# Shaping a nanobody against a DUF1801 protein

The target, a DUF1801 domain-containing protein from Burkholderiales: MPATYAAIKRAVIDVVDDFASKDDVVDNYKPSGGKLYDAKTKLITLYINDPVLAMMPIRFNKALRKVAGSGWKNVGSLDLMKKKTIGDLIKLACSAAKVTVSAGEPT

The starting nanobody: QVQLVESGGGLVQPGRSLRLSCAASGYTVSRYPMAWYRQAPGKQRELVASIPKSGFTTYADSVKGRFTISRDNGKNTVYLQMNSLKPEDTAVYYCNVGFTNYWGQGTQVTVSS

Folding the sequences together gives this model.
Amino acid sequence: MPATYAAIKRAVIDVVDDFASKDDVVDNYKPSGGKLYDAKTKLITLYINDPVLAMMPIRFNKALRKVAGSGWKNVGSLDLMKKKTIGDLIKLACSAAKVTVSAGEPT
Amino acid sequence: QVQLVESGGGLVQPGRSLRLSCAASGYTVSRYPMAWYRQAPGKQRELVASIPKSGFTTYADSVKGRFTISRDNGKNTVYLQMNSLKPEDTAVYYCNVGFTNYWGQGTQVTVSS
């Protein structure tokens, strides 16, 4: 099955929730808004700063490889550091999976 | 009242092991990422190990293969098993909930012959 924005988005959100100091990021996320979290949510409000992002690659790559398939190119600490929002991580993952993001797919 | 109490530090010779404990109150340790940080004199506090909600552990490169973070949800306690200790591991070690800026007193680890 080719990778999709929806599958990549969900895998990214699962990883974000795993490291977040807030409960239920998965259940409270809608990329276009209307829930507590969206693509514009800043990672620092979840206490995910650069040191945390630098430790994230093994977990991030594991989650994304499962949904992106054989085309997944692992990301490193430098790719993840300095990302500001949940949408930034989704965009990075889509790029690494060679998935084109459409206008109705917020990042 | 929320509190984090670190224990298990001490003076040990290089190559020996220590196990640090972090007892948490006011937090359920399984609902948050838990972490260990350390701060050596004159240095910035650095993230050493974390155990996210899923239990997928992460480590700084300087401690990989030697340190193991773990969590006992029944005791509401987080551990740091530190093996093959080196003088460079000398620091005050702090337990942390959720990568926040809340800090306890820490526990001193000194590795010296």

The site includes the target's acidic D17 and D18, a loop from A20 to D23, and hydrophobic F19, V52 and M55, with Y47 and basic R59 and K62 also nearby. Numbering is sequential along each chain, not by an antibody scheme. Every structure and outcome here is a model's prediction, untested by experiment.

## 1. What does P52T/G98R do?

The binder's P52, in CDR2, rests on target D18 and F19, while G98, in CDR3, grazes target S21 and Y47. The variant underperforms the starting design in silico. T52 hydrogen-bonds to D18 and R98 to S21, but other binder residues lose packing on target F19, P51 and K62, which may outweigh the new bonds.

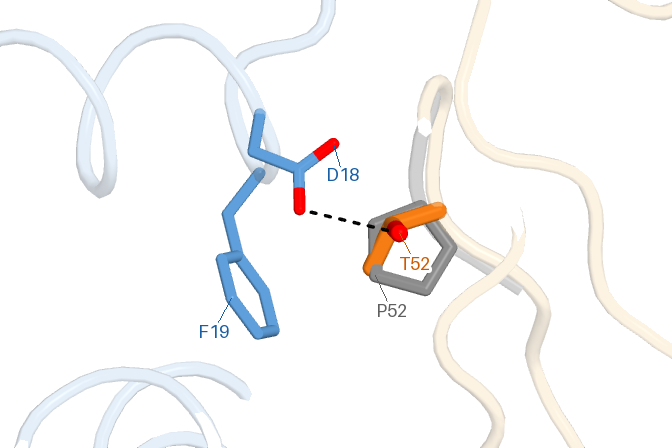
P52T beside target D18 and F19, with the old side chain gray, the new one orange and target residues blue. These views use one predicted model apiece and draw its polar contacts as dashes; the discussion ignores those that don't recur across predictions.

## 2. How does S54P/T58Y fare?

In CDR2, S54 hydrogen-bonds to target D18 through both backbone and side chain, and T58 lies against target F19 and M55. Predicted affinity falls sharply, and no reliable pose emerges. Proline can donate neither hydrogen bond, and tyrosine may be too bulky.

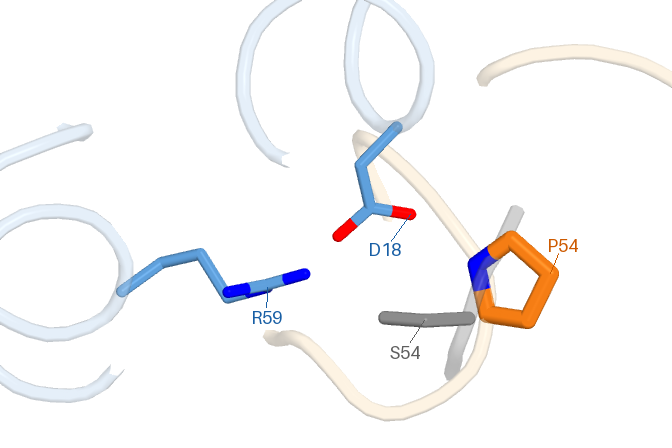
S54P, laid onto the earlier design's pose, with target D18 and R59.

## 3. What follows from P33I/P52Y/T100M?

P33, in CDR1, contacts target F19 and A20, P52 contacts target D18 and F19, and T100, in CDR3, meets target Y47. The modelled interface deteriorates. I33 and Y52 both sit on D18 and F19, but M100 finds no lasting partner. The pose shifts, perhaps to fit the larger side chains, and binder K53 loses its salt bridge to target D17.

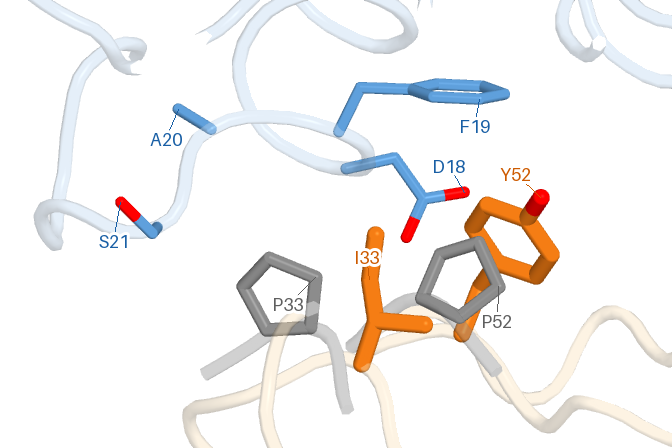
P52Y and P33I with target D18, F19, A20 and S21.

## 4. What about P33L/F56Y?

P33 sits on target F19 and A20, and F56, in CDR2, lies along target I58, R59 and K62. This variant is less likely to bind, by the model. Its placement is too uncertain to read contacts from, though losing proline's rigidity could contribute.

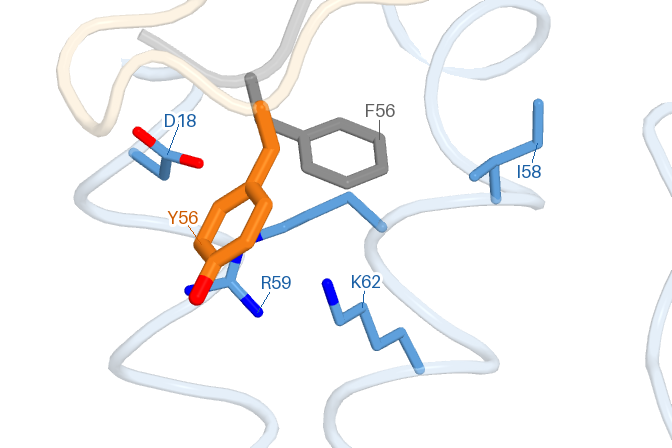
F56Y with target D18, I58, R59 and K62.

## 5. Where does S54T/F99S lead?

S54 bonds to target D18, and F99, in CDR3, covers target F19 and V52. The modelled interaction gets much weaker, with no dependable pose. Serine cannot replace an aromatic ring's hydrophobic surface, and threonine's extra methyl may crowd position 54.

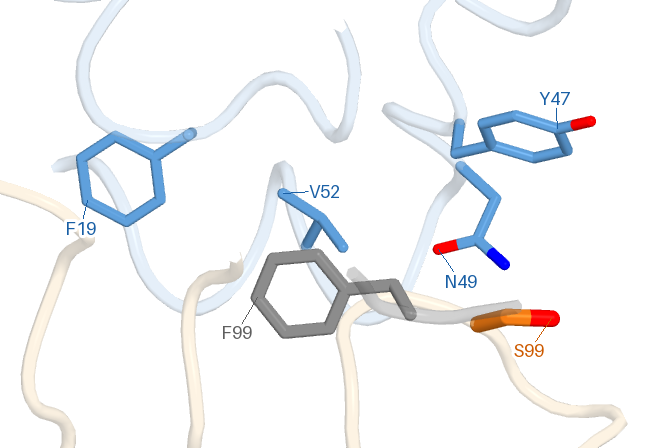
F99S with target F19, Y47, N49 and V52.

## 6. What does Y32R/S50I/G98R bring?

Y32, in CDR1, leans on target S21. S50, in CDR2, only brushes target F19 and M55, as G98 does target S21 and Y47. The variant outperforms the start in silico and becomes the running best.

I50 nestles against target F19, V52 and M55, while both arginines make only glancing contact. Binder T58 gains a hydrogen bond to M55's backbone, and binder F99 leaves F19. Filling the hydrophobic patch is a plausible explanation, though no variant tests S50I alone.

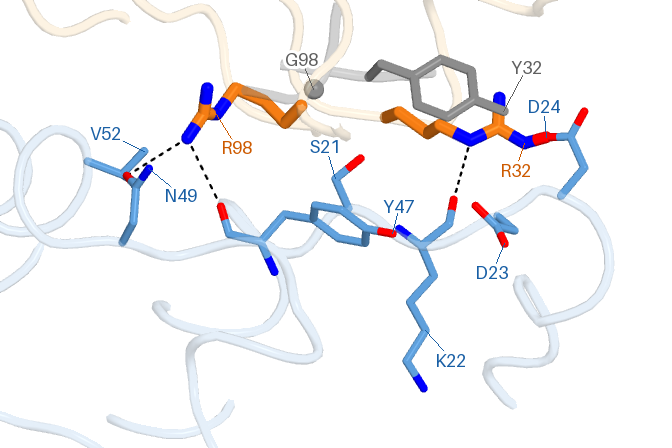
G98R and Y32R with target S21 to D24, Y47, N49 and V52.

## 7. How does R32H/S54K compare?

R32 skims target S21 and D23, and S54 holds target D18. Predicted affinity falls below the running best. H32 only grazes D23. K54 keeps the backbone bond and forms a salt bridge with target D17, which may not repay the loss of serine's side-chain bond to D18.

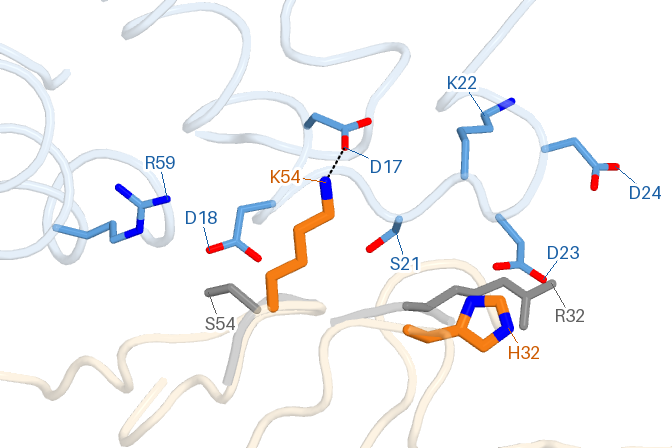
S54K and R32H with target D17, D18, S21 to D24 and R59.

## 8. What happens with R31Y/R32S/S54G?

R31, in CDR1, has no regular partner, R32 brushes target S21 and D23, and S54 bonds to target D18. The variant badly underperforms in silico and cannot be placed reliably. Glycine removes the hydroxyl that meets D18, a possible cause, although the CDR1 changes may also matter.

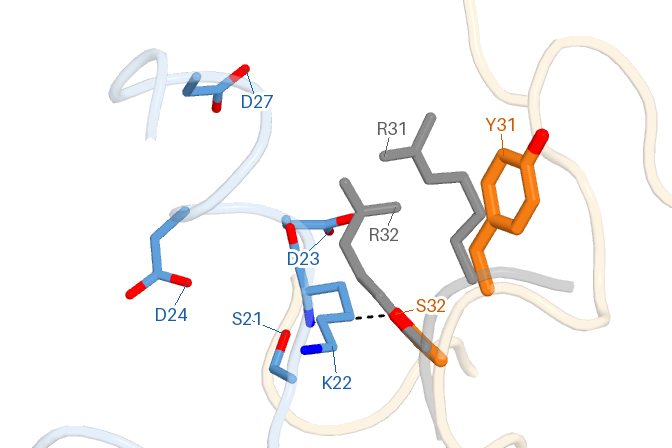
R32S and R31Y with target S21 to D24 and D27.

## 9. What does P33G/I50S/F99S do?

P33 contacts target F19 and A20, I50 covers target F19, V52 and M55, and F99 now rests on target Y47. Binding becomes far less likely, by the model, and the pose is unresolved. Shrinking three nonpolar side chains together probably strips away too much packing.

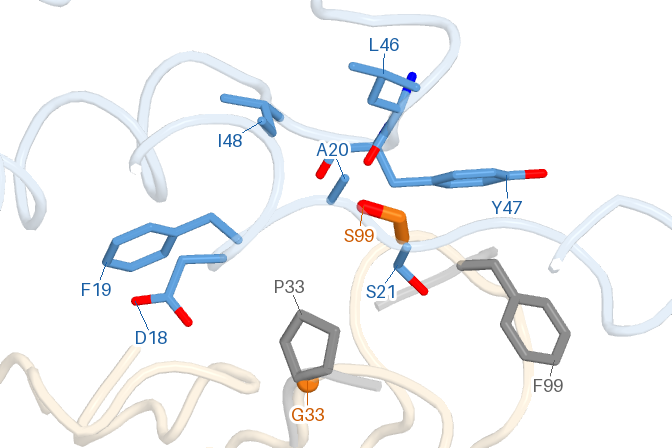
F99S and P33G, laid onto the earlier design's pose, with target D18 to S21 and L46 to I48.

## 10. How does F56Q/T100L fare?

F56 lies along target I58, R59 and K62, while T100 now only skims target Y47. The modelled interface improves, and both changes join the running best. Q56 touches R59 alone, and L100 grazes target Y47 and N49. Polar glutamine may suit this charged edge, but the contacts do not explain the gain.

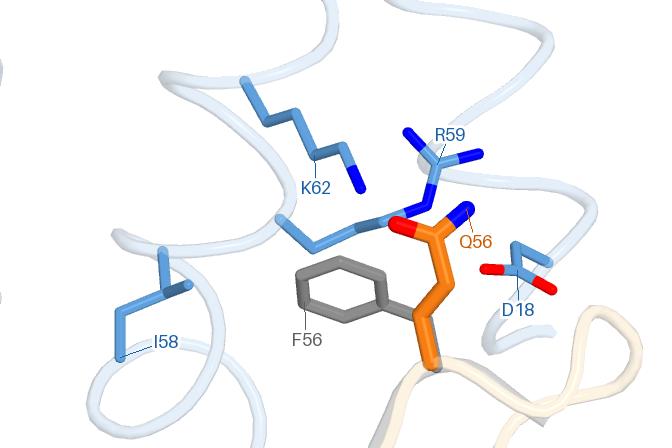
F56Q with target D18, I58, R59 and K62.

## 11. What follows from S54K/R98T?

S54 bonds to target D18, and R98 now rests against target Y47 and hydrogen-bonds to it. The modelled interaction gets weaker. T98 bonds to target S21 and Y47's backbone, but the pose shifts and binder Q56 leaves target R59. K54 keeps only the backbone bond to D18, again suggesting that serine's hydroxyl matters.

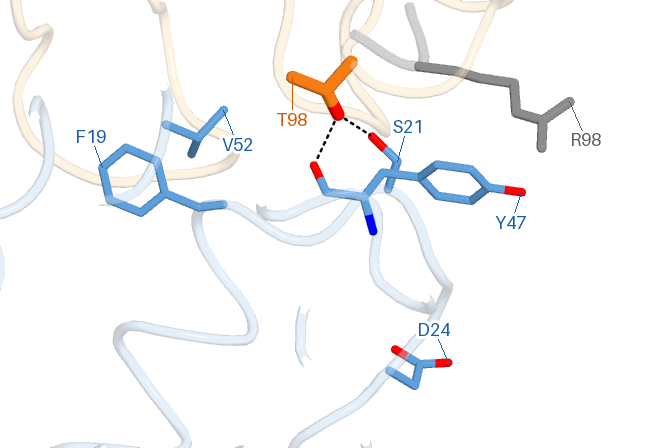
R98T with target F19, S21, D24, Y47 and V52.

## 12. What about K53Y/Y59M?

In CDR2, K53 makes a salt bridge with target D17 and hydrogen bonds to D17 and D18, whereas Y59 hardly reaches target M55. Predicted affinity falls steeply, leaving no trustworthy pose. Removing the positive charge beside two aspartates is the likelier cause.

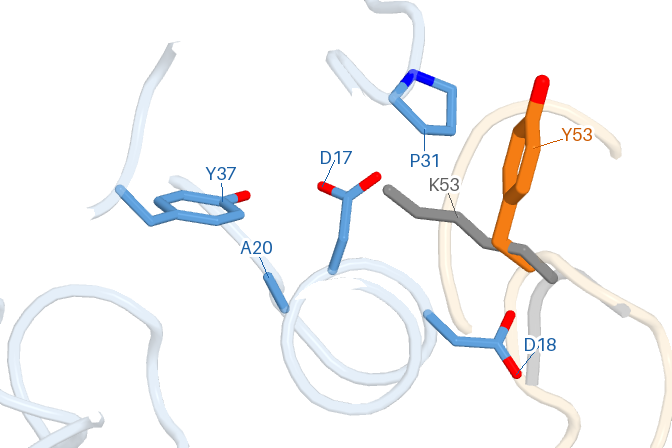
K53Y with target D17, D18, A20, P31 and Y37.

## 13. Where does R32N/P52A lead?

R32 now forms a salt bridge with target D27, and P52 rests on target D18 and F19. In silico, the variant underperforms. A52 keeps both contacts, but N32 only grazes target K22, and binder K53 comes close to that like-charged residue. Less favorable electrostatics or a looser CDR2 could be responsible.

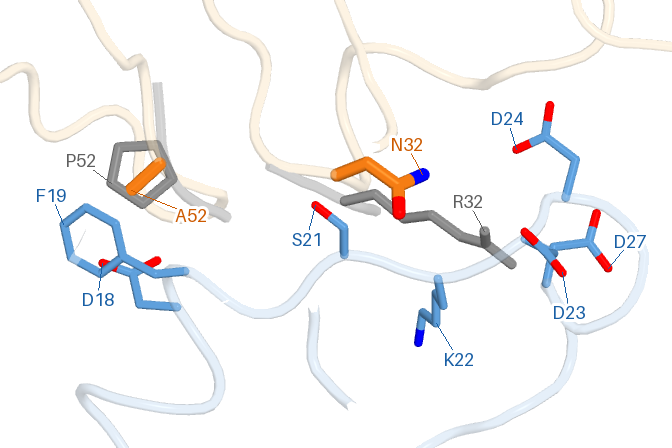
R32N and P52A with target D18, F19, S21 to D24 and D27.

## 14. What does I50S/P52F bring?

I50 covers target F19, V52 and M55, and P52 meets target D18 and F19. The modelled interface deteriorates severely, and no pose can be trusted. Serine probably leaves the hydrophobic patch underfilled, while phenylalanine may not fit in proline's place.

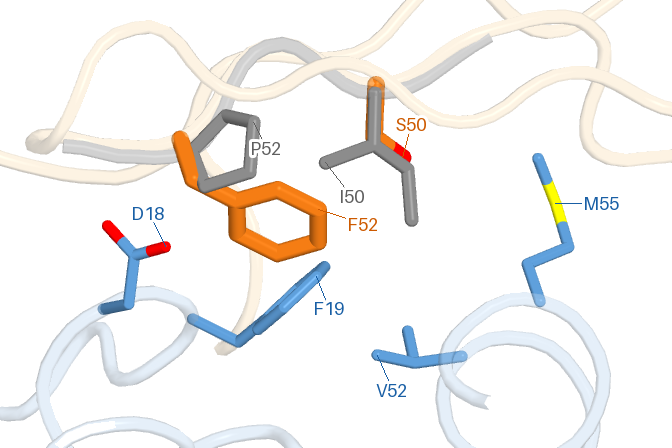
P52F and I50S, laid onto the earlier design's pose, with target D18, F19, V52 and M55.

## 15. How does I50M/T58L compare?

Both I50 and T58 contact target F19 and M55; I50 also reaches target V52, and T58 bonds to M55's backbone. By the model, this variant is much less likely to bind. M50 loses M55, L58 keeps the packing without the bond, and binder K53 no longer packs against target D17. These modest losses hardly explain the drop, though both positions may prefer compact, beta-branched side chains.

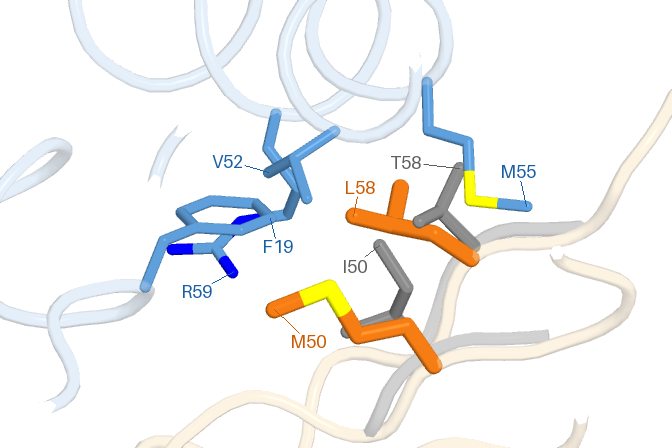
I50M and T58L with target F19, V52, M55 and R59.

## 16. What happens with P33Y/T58Y/R98W?

P33 sits on target F19 and A20, T58 on target F19 and M55, and R98 on target Y47. The modelled interaction gets far weaker, with no credible pose. Three new aromatic side chains may overcrowd the interface.

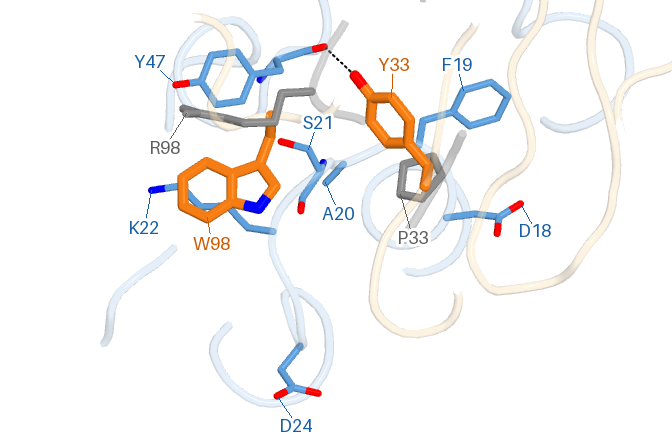
R98W and P33Y with target D18 to K22, D24 and Y47.

## 17. What does R32Y/T58V do?

R32 pairs with target D27, and T58 contacts target F19 and M55, bonding to the latter's backbone. Predicted affinity rises, making this the running best. The restored Y32 lies against target V26 and hydrogen-bonds to its backbone. V58 keeps threonine's shape and packing but has no hydroxyl, which may suit its nonpolar neighbors. Either change could account for the gain.

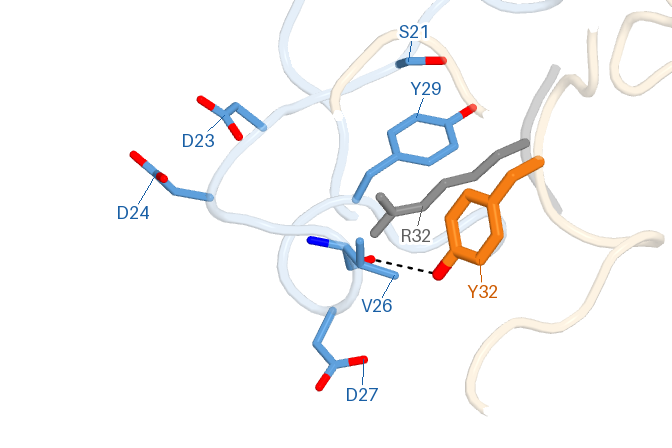
R32Y with target S21, D23, D24, V26, D27 and Y29.

## 18. How does R31F/V58Y/V97F fare?

R31 has no regular partner, V58 contacts target F19 and M55, and V97, in CDR3, skims target S21. The variant underperforms by a wide margin in silico. Neither phenylalanine gains a contact. Y58 extends to target I58 and R59, but binder Q56 loses R59 and binder Y32 loses target V26. As in the other variants with tyrosine at 58, its bulk may displace useful contacts.

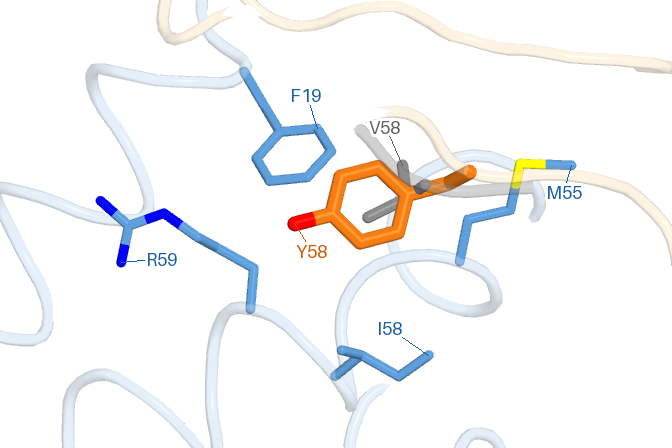
V58Y with target F19, M55, I58 and R59.

## What does this target want from a binder?

The best design is variant 17, which carries S50I/F56Q/T58V/G98R/T100L. It has a confidently modelled interface and far outperforms the start in silico.

Its sequence: QVQLVESGGGLVQPGRSLRLSCAASGYTVSRYPMAWYRQAPGKQRELVAIIPKSGQTVYADSVKGRFTISRDNGKNTVYLQMNSLKPEDTAVYYCNVRFLNYWGQGTQVTVSS

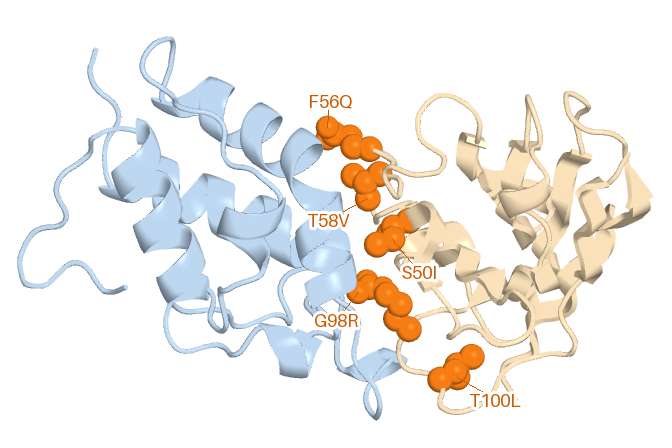
The final complex, with the target pale blue, the binder pale orange and side chains that differ from the start as orange spheres.

Because the changes came in groups, each position's preference is an inference. The predictions favor compact hydrophobic side chains over the target's F19, V52 and M55, supplied by binder I50, V58 and framework L47, with prolines 33 and 52 also against F19. At the target's D17 and D18, they favor a positive charge at binder position 53 and serine's small hydrogen-bond donor at 54.

Around that core, the modelled binder uses aromatic Y32 and F99 against target V26, with F99 also on target Y47. Its polar Q56 meets target R59 and K62, and its R98 bonds to target F19's backbone. The predictions disfavor replacing either proline, K53 or S54, putting serine at 50 or 99, and enlarging 58 to leucine or tyrosine.